Interviewer: The target is a DUF4382 domain-containing protein from Thiomicrorhabdus: MKSVLTAGLLTLPILLTGCGGGSGSVDSTSTTGTLNLSLTDAPIDEASQVIVEFSGVSIKKQTEDTQPENTTSEATEEDTADSSEWVNITFDAPVSINLLDLQGSQNYKLLSGQELETGTYSEIRLHIHTDDQDGDLENYITLTEGGAQHEITIPSGLQTGLKVKGDITIPENGEAAFTIDFDVRKSIVVQGNGEYKLKPVLKLIQDELTGTISGSVATELLSTDTVGSQWSCSDDDVNSYNAAYLFSGITDPLVDISETGSEPLSTALVTANTEGVYQFEFGYVPAGEYQVAFTCNADAESYTETDDGQGNITMQANSGDDLQFIGTQTVTVTAGQTTPVTINAPAIEAPPAS

The starting minibinder is: MIENLREFAKSYEPELLYRFGRPVYRVKGDDGILRVKPLENNRVHVSFLTPDGRIYKATLEFDPEELAEMDVEELIERSAEGLEELLR

Here is the predicted structure of the unmutated complex.
């Protein structure tokens, strides 16, 4: 007979009693969630590479403290990333990223599952690596067709990182996903001496509030042998200059790049796939109403240099009749959805006599 | 009909513009808009926009020694001529 040891050494009710007394009010330890942070880009056909090297990310927790007695300054100071309200994340090694690989819905994950205290964060800084100990360029542009590397000058004012403002809420035991849109078209400017300078144009995007536009362009817009066509665009060249431009749904007239706020929101290259379908994609598009416009002379988007009054040279679009938008389509973007769109040729008319 | 583009290029003052750090020479007149953009590898992109909205474009390749000796006016004129020849 196996006996005896099952007879109720059940004398541990004390653990349960202790749990009841520990109503948890004595410990205010903050809970955590995770952040996924990605990088994406709006491409341009003038460059084959835009290389930027990143060393880390800093994230500023929003302070909810009310005014202490000495609140003589309320401005959020652009303090260094080493303040106590900053979470500083240094990469094990600098990351060299070609921003032009991050087109459409493509991205690079800067942070994956990064643990943070719950709460709201108000600013991100992307730290650029500029150490030139071996003579290799860390930050550079290569123009289309694989020319020589051109250094991108990182202004001294950016040594504290590329600033991206926006509210990031880290939920308790949850996940937040955000994407930084690095606008290459606007972020790289030519100085008066012909050197390339970084003037960052960055946006913070909440991934769950975005959708994708998957587009195609009717081949009639690209054919040179269409009888009576008003648009004679060739796509037999490596420099096709075929592009789609994304506008707010209320934009009229459609214009090229501008500082006035009526400019395109994004651009995408239009290229043929292996099946001969001319395609483009816009990723990370906030839900809403848009217009997509096609041009085959995207190279007509041109600039004049301007001094911004602070010693910086900026590029201002030369708006006008040079760039031709030869097909448009309205589109509604829904969060978490891919919206297909086809840009068709307008009705073809015979050219007027003389 | 695109005719006499070289003469068109001579008849109007070129304007120097930029696109993503590349110079663009624009010649705008009553008959349209000529754009000449030097590329790498001895290539030049040339386009002509007509008043009725037609776009003609080509990428031309020049002899490296010839290209190195061209001034801006000759580059524009030779590019206009090259586009016209392709459209004949």
């Amino acid at each position: 007979m196996k006996s005896v040891l099952t007879a109720g050494l059940l004398t541990l009710p004390i653990l349960l009693t202790g749990c009841g007394g520990g109503s948890g009010s004595v410990d205010s330890t903050s809970t955590t969630g995770t952040l996924n942070l990605s990088l994406t880009d709006a491409p341009i056909d003038e460059a084959s590479q835009v290389i930027v090297e990143f060393s880390g990310v800093s994230i500023k927790k929003q302070t909810e403290d009310t005014q202490p007695e000495n609140t003589t300054s309320e401005a959020t100071e652009e303090d260094t990333a080493d303040s106590s309200e900053w979470v500083n994340i240094t990469f094990d090694a600098p990351v060299s990223i070609n921003l032009l690989d991050l087109q459409g819905s493509q991205n690079y994950k800067l942070l994956s599952g990064q643990e943070l205290e719950t709460g709201t964060y108000s600013e991100i800084r992307l730290h650029i690596h500029t150490d030139d100990q071996d003579g290799d360029l860390e930050n550079y542009i290569t123009l289309t067709e694989g020319g020589a590397q051109h250094e991108i000058t990182i202004p001294s004012g950016l040594q504290t990182g590329l600033k991206v403002k926006g509210d990031i809420t880290i939920p308790e035991n949850g996940e937040a996903a955000f994407t930084i849109d690095f606008d290459v078209r606007k972020s790289i400017v030519v100085q008066g001496n012909g050197e390339y300078k970084l003037k960052p144009v960055l946006k913070l995007i909440q991934d769950e509030l975005t959708g994708t536009i998957s587009g195609s362009v009717a081949t009639e817009l690209l054919s040179t042998d269409t009888v009576g066509s008003q648009w004679s665009c060739s796509d037999d060249d490596v420099n096709s200059y075929n592009a789609a431009y994304l506008f707010s749904g209320i934009t009229d007239p459609l214009v090229d790049i501008s500082e006035t706020g009526s400019e395109p929101l994004s651009t995408a290259l239009v290229t043929a796939n292996t099946e001969g379908v001319y395609q483009f994609e816009f990723g990370y598009v906030p839900a809403g109403e848009y217009q997509v416009a096609f041009t085959c002379n995207a190279d007509a988007e041109s600039y004049t240099e301007t001094d911004d009054g602070q010693g910086n040279i900026t590029m201002q679009a030369n708006s006008g009749d040079d760039l031709q938008f030869i097909g448009t389509q309205t589109v509604t973007v829904t969060a978490g959805q891919t919206t297909p769109v086809t840009i068709n040729a307008p009705a073809i008319e015979a050219p007027p006599a003389s | 009909m695109i005719e006499n583009l070289r003469e068109f290029a001579k008849s109007y003052e070129p304007e120097l513009l930029y696109r993503f750090g590349r110079p663009v020479y624009r010649v705008k007149g009553d008959d349209g808009i000529l754009r000449v953009k030097p590329l790498e590898n001895n290539r030049v992109h040339v386009s002509f926009l007509t008043p009725d909205g037609r776009i003609y474009k080509a990428t031309l390749e020049f002899d490296p020694e010839e290209l190195a000796e061209m001034d801006v006016e000759e580059l524009i004129e030779r590019s206009a001529e090259g586009l016209e020849e392709l459209l004949r």

Designer: All structures and effects of sequence changes here are computed predictions, not measurements.

Interviewer: Binder I33 rests against target D322, and H45 against target Y241. What do you predict for I33T/H45F?

Designer: Probably stronger engagement, so this becomes the parent sequence. T33 only grazes D322, while F45 keeps Y241 and adds target D299. Phenylalanine may suit the tyrosine surface better, though neither change is tested alone.

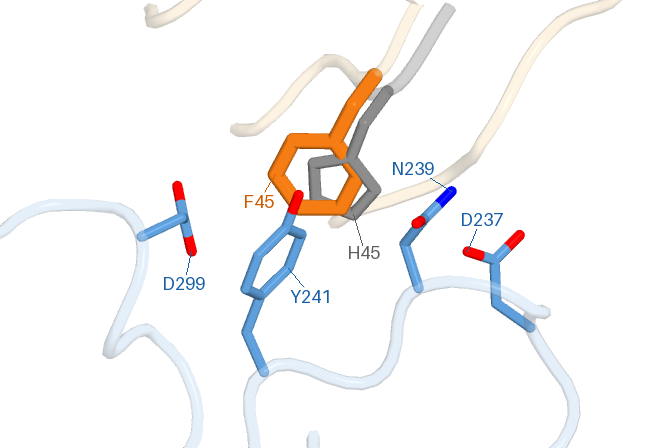
H45F beside target Y241 and D299, with the old side chain gray, the new one orange and target residues blue. Dashes in these pictures mark polar contacts in a single prediction; the text follows the consensus of the predictions, so the two can differ.

Interviewer: Binder E15 hydrogen-bonds to target N318, R19 salt-bridges target D45, E46 and E301, and L49 meets target D322 and Q324. What does E15Q/R19G/L49H do to the complex?

Designer: Weakens it, in the prediction. H49 gains hydrogen bonds, but Q15 loses its own, and glycine leaves the acidic cluster without its positive partner, a likely cost.

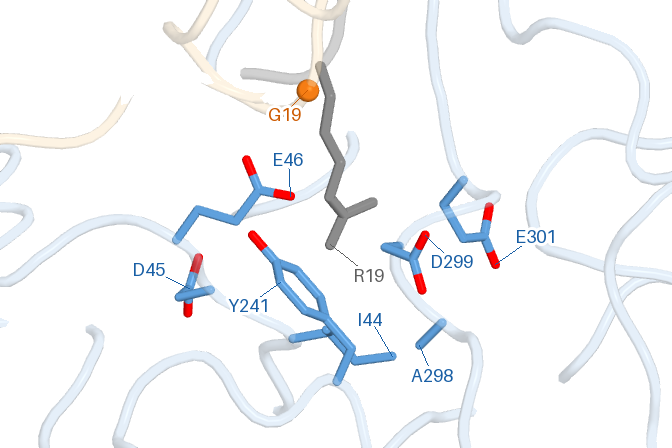
R19G with target D45, E46 and E301.

Interviewer: Binder R19 faces those acids, F20 nestles among target I44, I141, L143, I188 and Y196, T59 hydrogen-bonds to target D237, and L87 skims target V227. Should R19K/F20A/T59M/L87S go into affinity maturation?

Designer: No; predicted binding drops. K19 keeps only part of arginine's network, A20 gives up the hydrophobic contacts, and M59 loses the hydrogen bonds. Any of these could contribute.

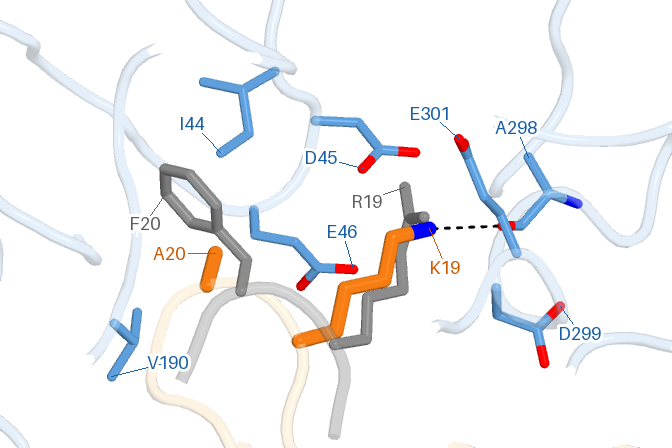
R19K and F20A near target I44, E46 and E301.

Interviewer: Binder K37 salt-bridges target E46 and hydrogen-bonds to target Y241; E69 and L86 make no lasting contact. Is K37I/E69R/L86A harmful or helpful?

Designer: Helpful, the prediction suggests, and it becomes the parent sequence. I37 lies against Y241, as binder R19 now does, while R69 and A86 stay off the target. Nonpolar packing may compensate for the lost salt bridge.

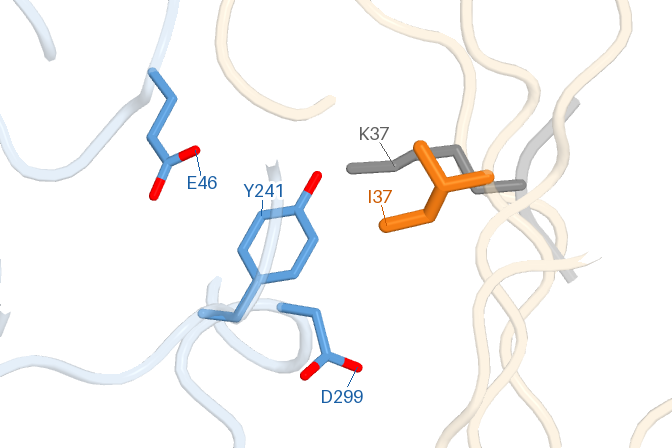
K37I with target E46, Y241 and D299.

Interviewer: Binder F20 now contacts target A47, V50, I141 and V184, R26 binds target N318 and D322, and L49 meets target Q324. Your prediction for F20Y/R26F/L49F?

Designer: Probably much weaker engagement, with no reliable placement of the binder. I can only infer that a hydroxyl in a greasy site, the lost charge or the added bulk is unwelcome.

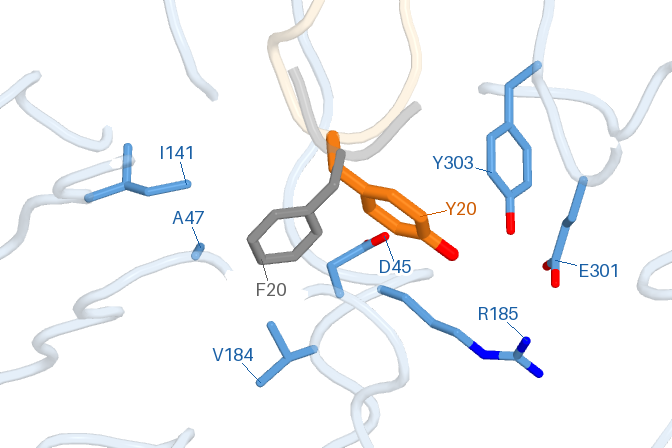
F20Y overlaid on the parent's pose, near target A47, I141 and V184.

Interviewer: Binder F20 has those same neighbors, G21 brushes target V190, R35 binds target S302 and D322, and K57 hydrogen-bonds to target N242 and the S240 and C296 backbone. How does F20N/G21S/R35Y/K57R affect the complex?

Designer: It is predicted to weaken greatly, and no dependable arrangement emerges. Losing both a hydrophobic anchor and R35's salt bridge is a plausible cause.

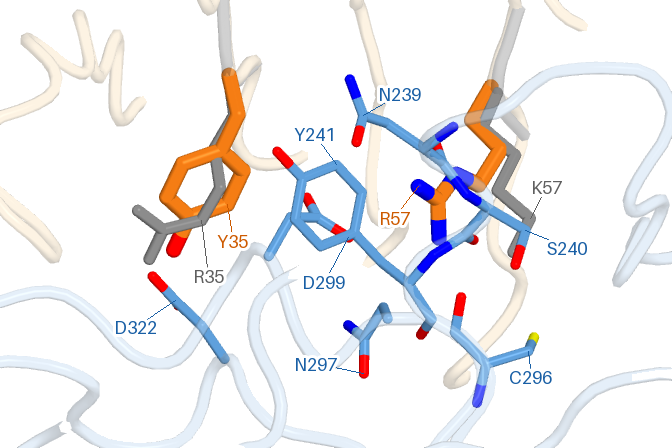
K57R and R35Y overlaid on the parent's pose, near target S240, C296 and D322.

Interviewer: Binder K28 salt-bridges target D322, with F20 and K57 as before. Should F20R/K28R/K57R advance?

Designer: No; it seems to undermine modelled binding badly. R20 pairs with target D45 but leaves I141, R28 loses the salt bridge, and R57 keeps only the C296 bond. Arginine apparently cannot simply stand in for lysine here.

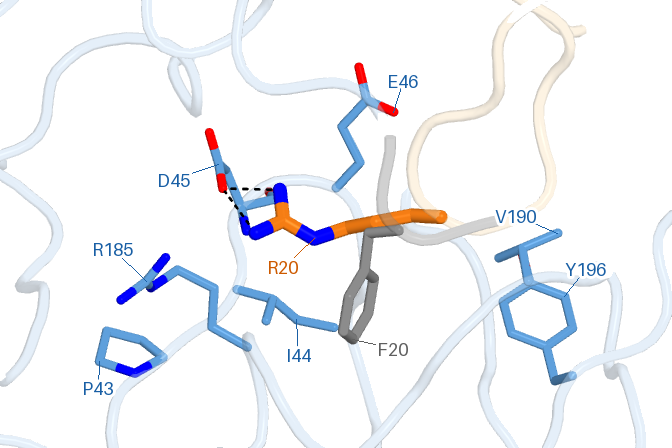
F20R with target I44, D45 and E46.

Interviewer: Binder T59 leans on target D237, while L16, G29 and T50 have no stable contacts. Does L16K/G29S/T50S/T59I hurt or help?

Designer: It helps predicted binding and becomes the parent sequence. I59 settles against target V238, a natural nonpolar match. The other changed residues still make no lasting contact, though indirect effects remain possible.

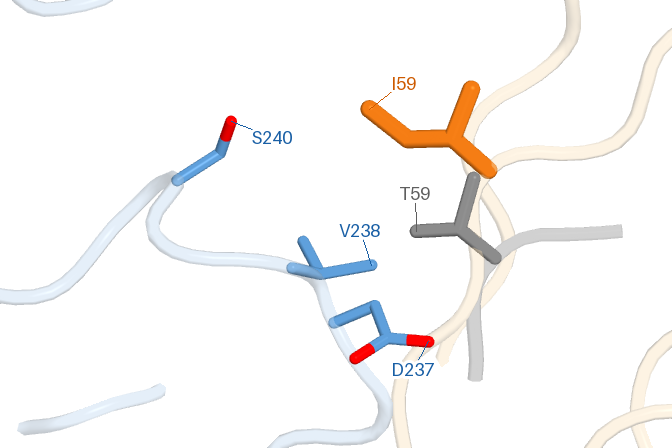
T59I with target D237, V238 and S240.

Interviewer: Binder L17 lies along target S302 to T304, R35 binds target A300, S302 and D322, and L49 meets target D322 and Q324. What do you expect from L17Y/R35K/L49I?

Designer: Probably far weaker engagement; the binder finds no convincing position. Lysine may be unable to sustain arginine's branching network, or the replacements for leucine may fit poorly.

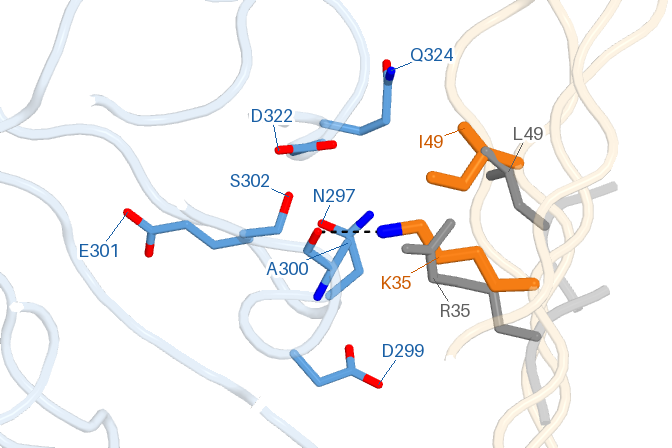
R35K and L49I near target S302, D322 and Q324.

Interviewer: Binder L17 and K57 keep their partners, F45 covers target Y241 and D299, and I59 touches target V238. What does L17K/F45V/K57A/I59M do to the complex?

Designer: Weakens it sharply in the prediction, leaving its geometry uncertain. Alanine cannot supply lysine's side-chain hydrogen bonds, and valine offers Y241 less surface, but blame cannot be assigned.

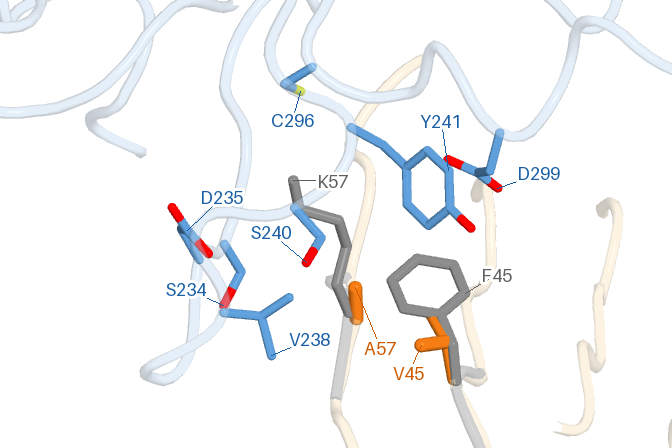
K57A and F45V overlaid on the parent's pose, near target S240, Y241 and C296.

Interviewer: Binder F20 sits among target I44, I141, I188 and Y196, E40 hydrogen-bonds to target T144 and H150, R54 grazes target Q230, and K57 bonds as before. Is F20L/E40Q/R54I/K57M worth maturing?

Designer: No; expected binding falls steeply, without a trustworthy docked structure. Methionine lacks lysine's amino group, and leucine may fill the hydrophobic site less well than a ring.

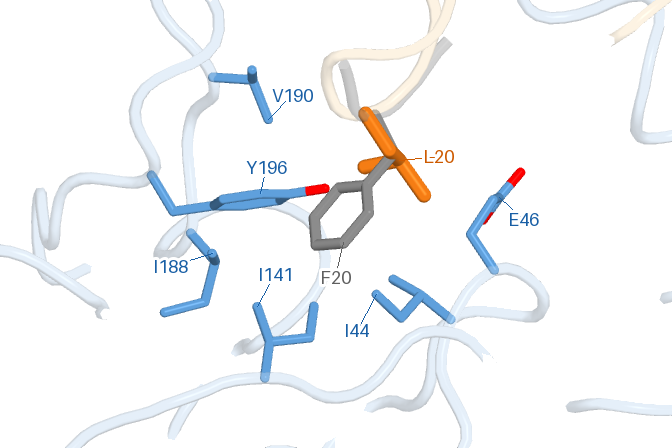
F20L overlaid on the parent's pose, among target I44, I141, I188 and Y196.

Interviewer: Binder T33 skims target D322, E40 and F45 are as described, and I55 pairs backbones with target S232 while contacting C296, N297 and Q324. Is T33L/E40D/F45K/I55V harmful or helpful?

Designer: Very harmful, by the prediction, and the binder shifts. L33 contacts D322 and K45 salt-bridges target D299, but Y241 is lost. D40 keeps only H150, and V55 only N297. The shorter side chains may lack the reach.

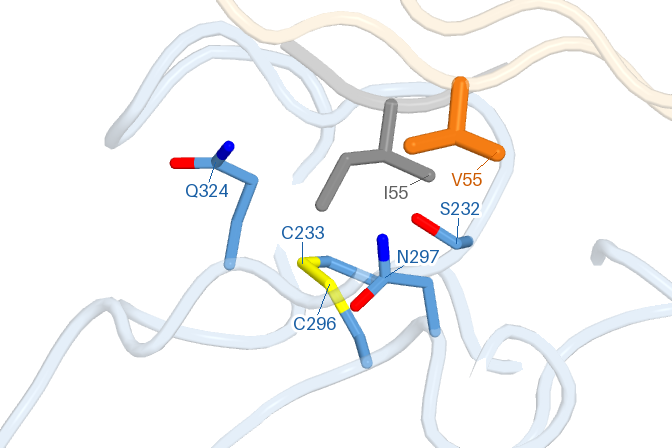
I55V with target S232, C296, N297 and Q324.

Interviewer: Binder I55 and K57 both touch target C296. What do you predict for I55W/K57R?

Designer: Probably much weaker engagement. W55 keeps the backbone pairing but loses target Q324, while R57 bonds to the target's N239 and S240 backbone, dropping C296 and N242. The larger residues may disturb a close fit.

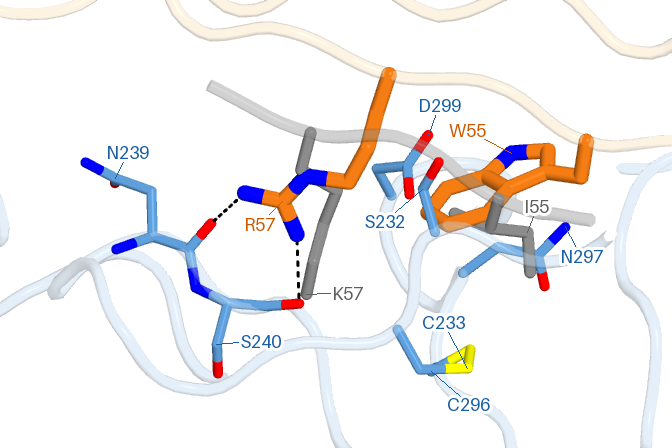
I55W and K57R near target S232, S240 and C296.

Interviewer: Binder R19 salt-bridges target E46 and bonds to the target's A298 and E301 backbone; Y56 brushes target S234. How does R19P/Y56F affect the complex?

Designer: It weakens greatly in the prediction, and the binder moves. P19 meets target M315, F56 has no lasting contact, and binder Y18 loses its backbone pairing with target Y303. Proline removes the charge and probably distorts the strand.

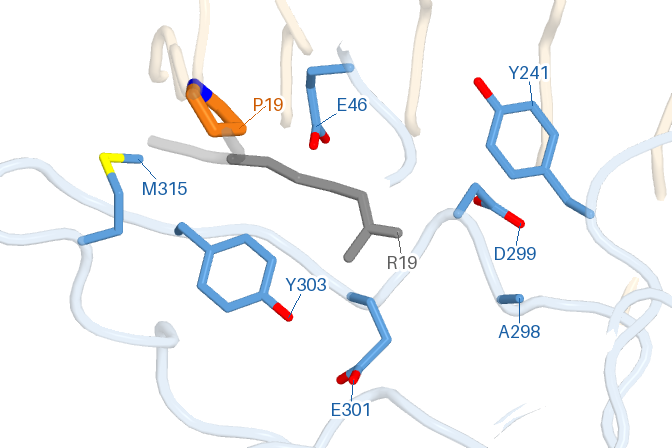
R19P with target E46, E301 and M315.

Interviewer: Binder F20 occupies its hydrophobic site, E40 binds target T144 and H150, and I55 pairs with target S232. Should F20R/E40R/I55W advance?

Designer: No; predicted binding suffers heavily as the binder repositions. R20 reaches target E301 but approaches target R185, which likely repels it. R40 loses the hydrogen bonds and W55 the backbone pairing.

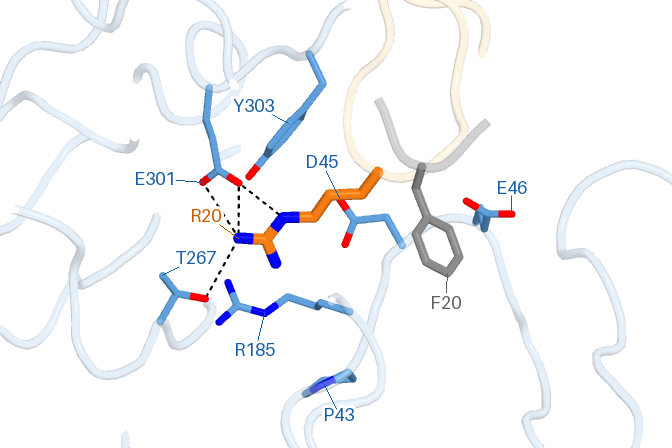
F20R with target D45, R185 and E301.

Interviewer: Which design comes out best?

Designer: The one combining I33T/H45F, K37I/E69R/L86A and L16K/G29S/T50S/T59I. It has a confidently modelled interface and is predicted to bind far better than the start: MIENLREFAKSYEPEKLYRFGRPVYRVKSDDGTLRVIPLENNRVFVSFLSPDGRIYKAILEFDPEELARMDVEELIERSAEGLEEALR

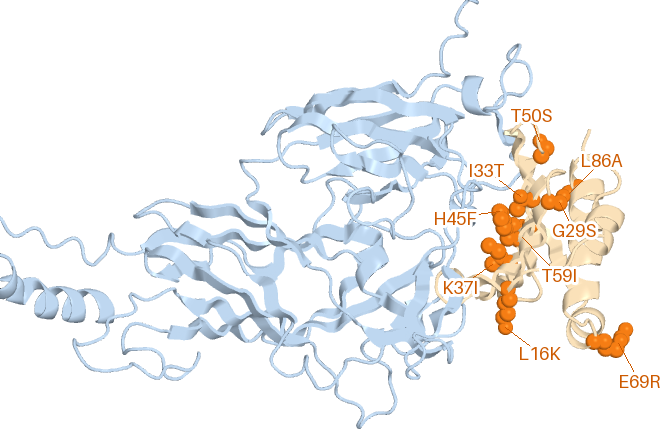
The final complex, with the target pale blue, the binder pale orange and changed side chains as orange spheres.

Interviewer: What does this target want from a binder?

Designer: The predictions favor positive side chains facing its acids: binder R19 at target E46, and R26, K28 and R35 around target D322. They favor lysine at binder 57 for the target's S240 and C296 backbone, and glutamate at 40 for target T144 and H150.

Nonpolar packing comes from binder F20 among target I44, I141, I188 and Y196, F45 on Y241, and I59 on V238, supported by binder L17, L49 and I55. Binder Y18 and I55 also pair backbones with target Y303 and S232.

The predictions argue against replacing binder F20, swapping lysine and arginine at 19, 28, 35 or 57, resizing I55, or putting proline in the first strand. Every mutant combines changes, so these preferences remain inferences.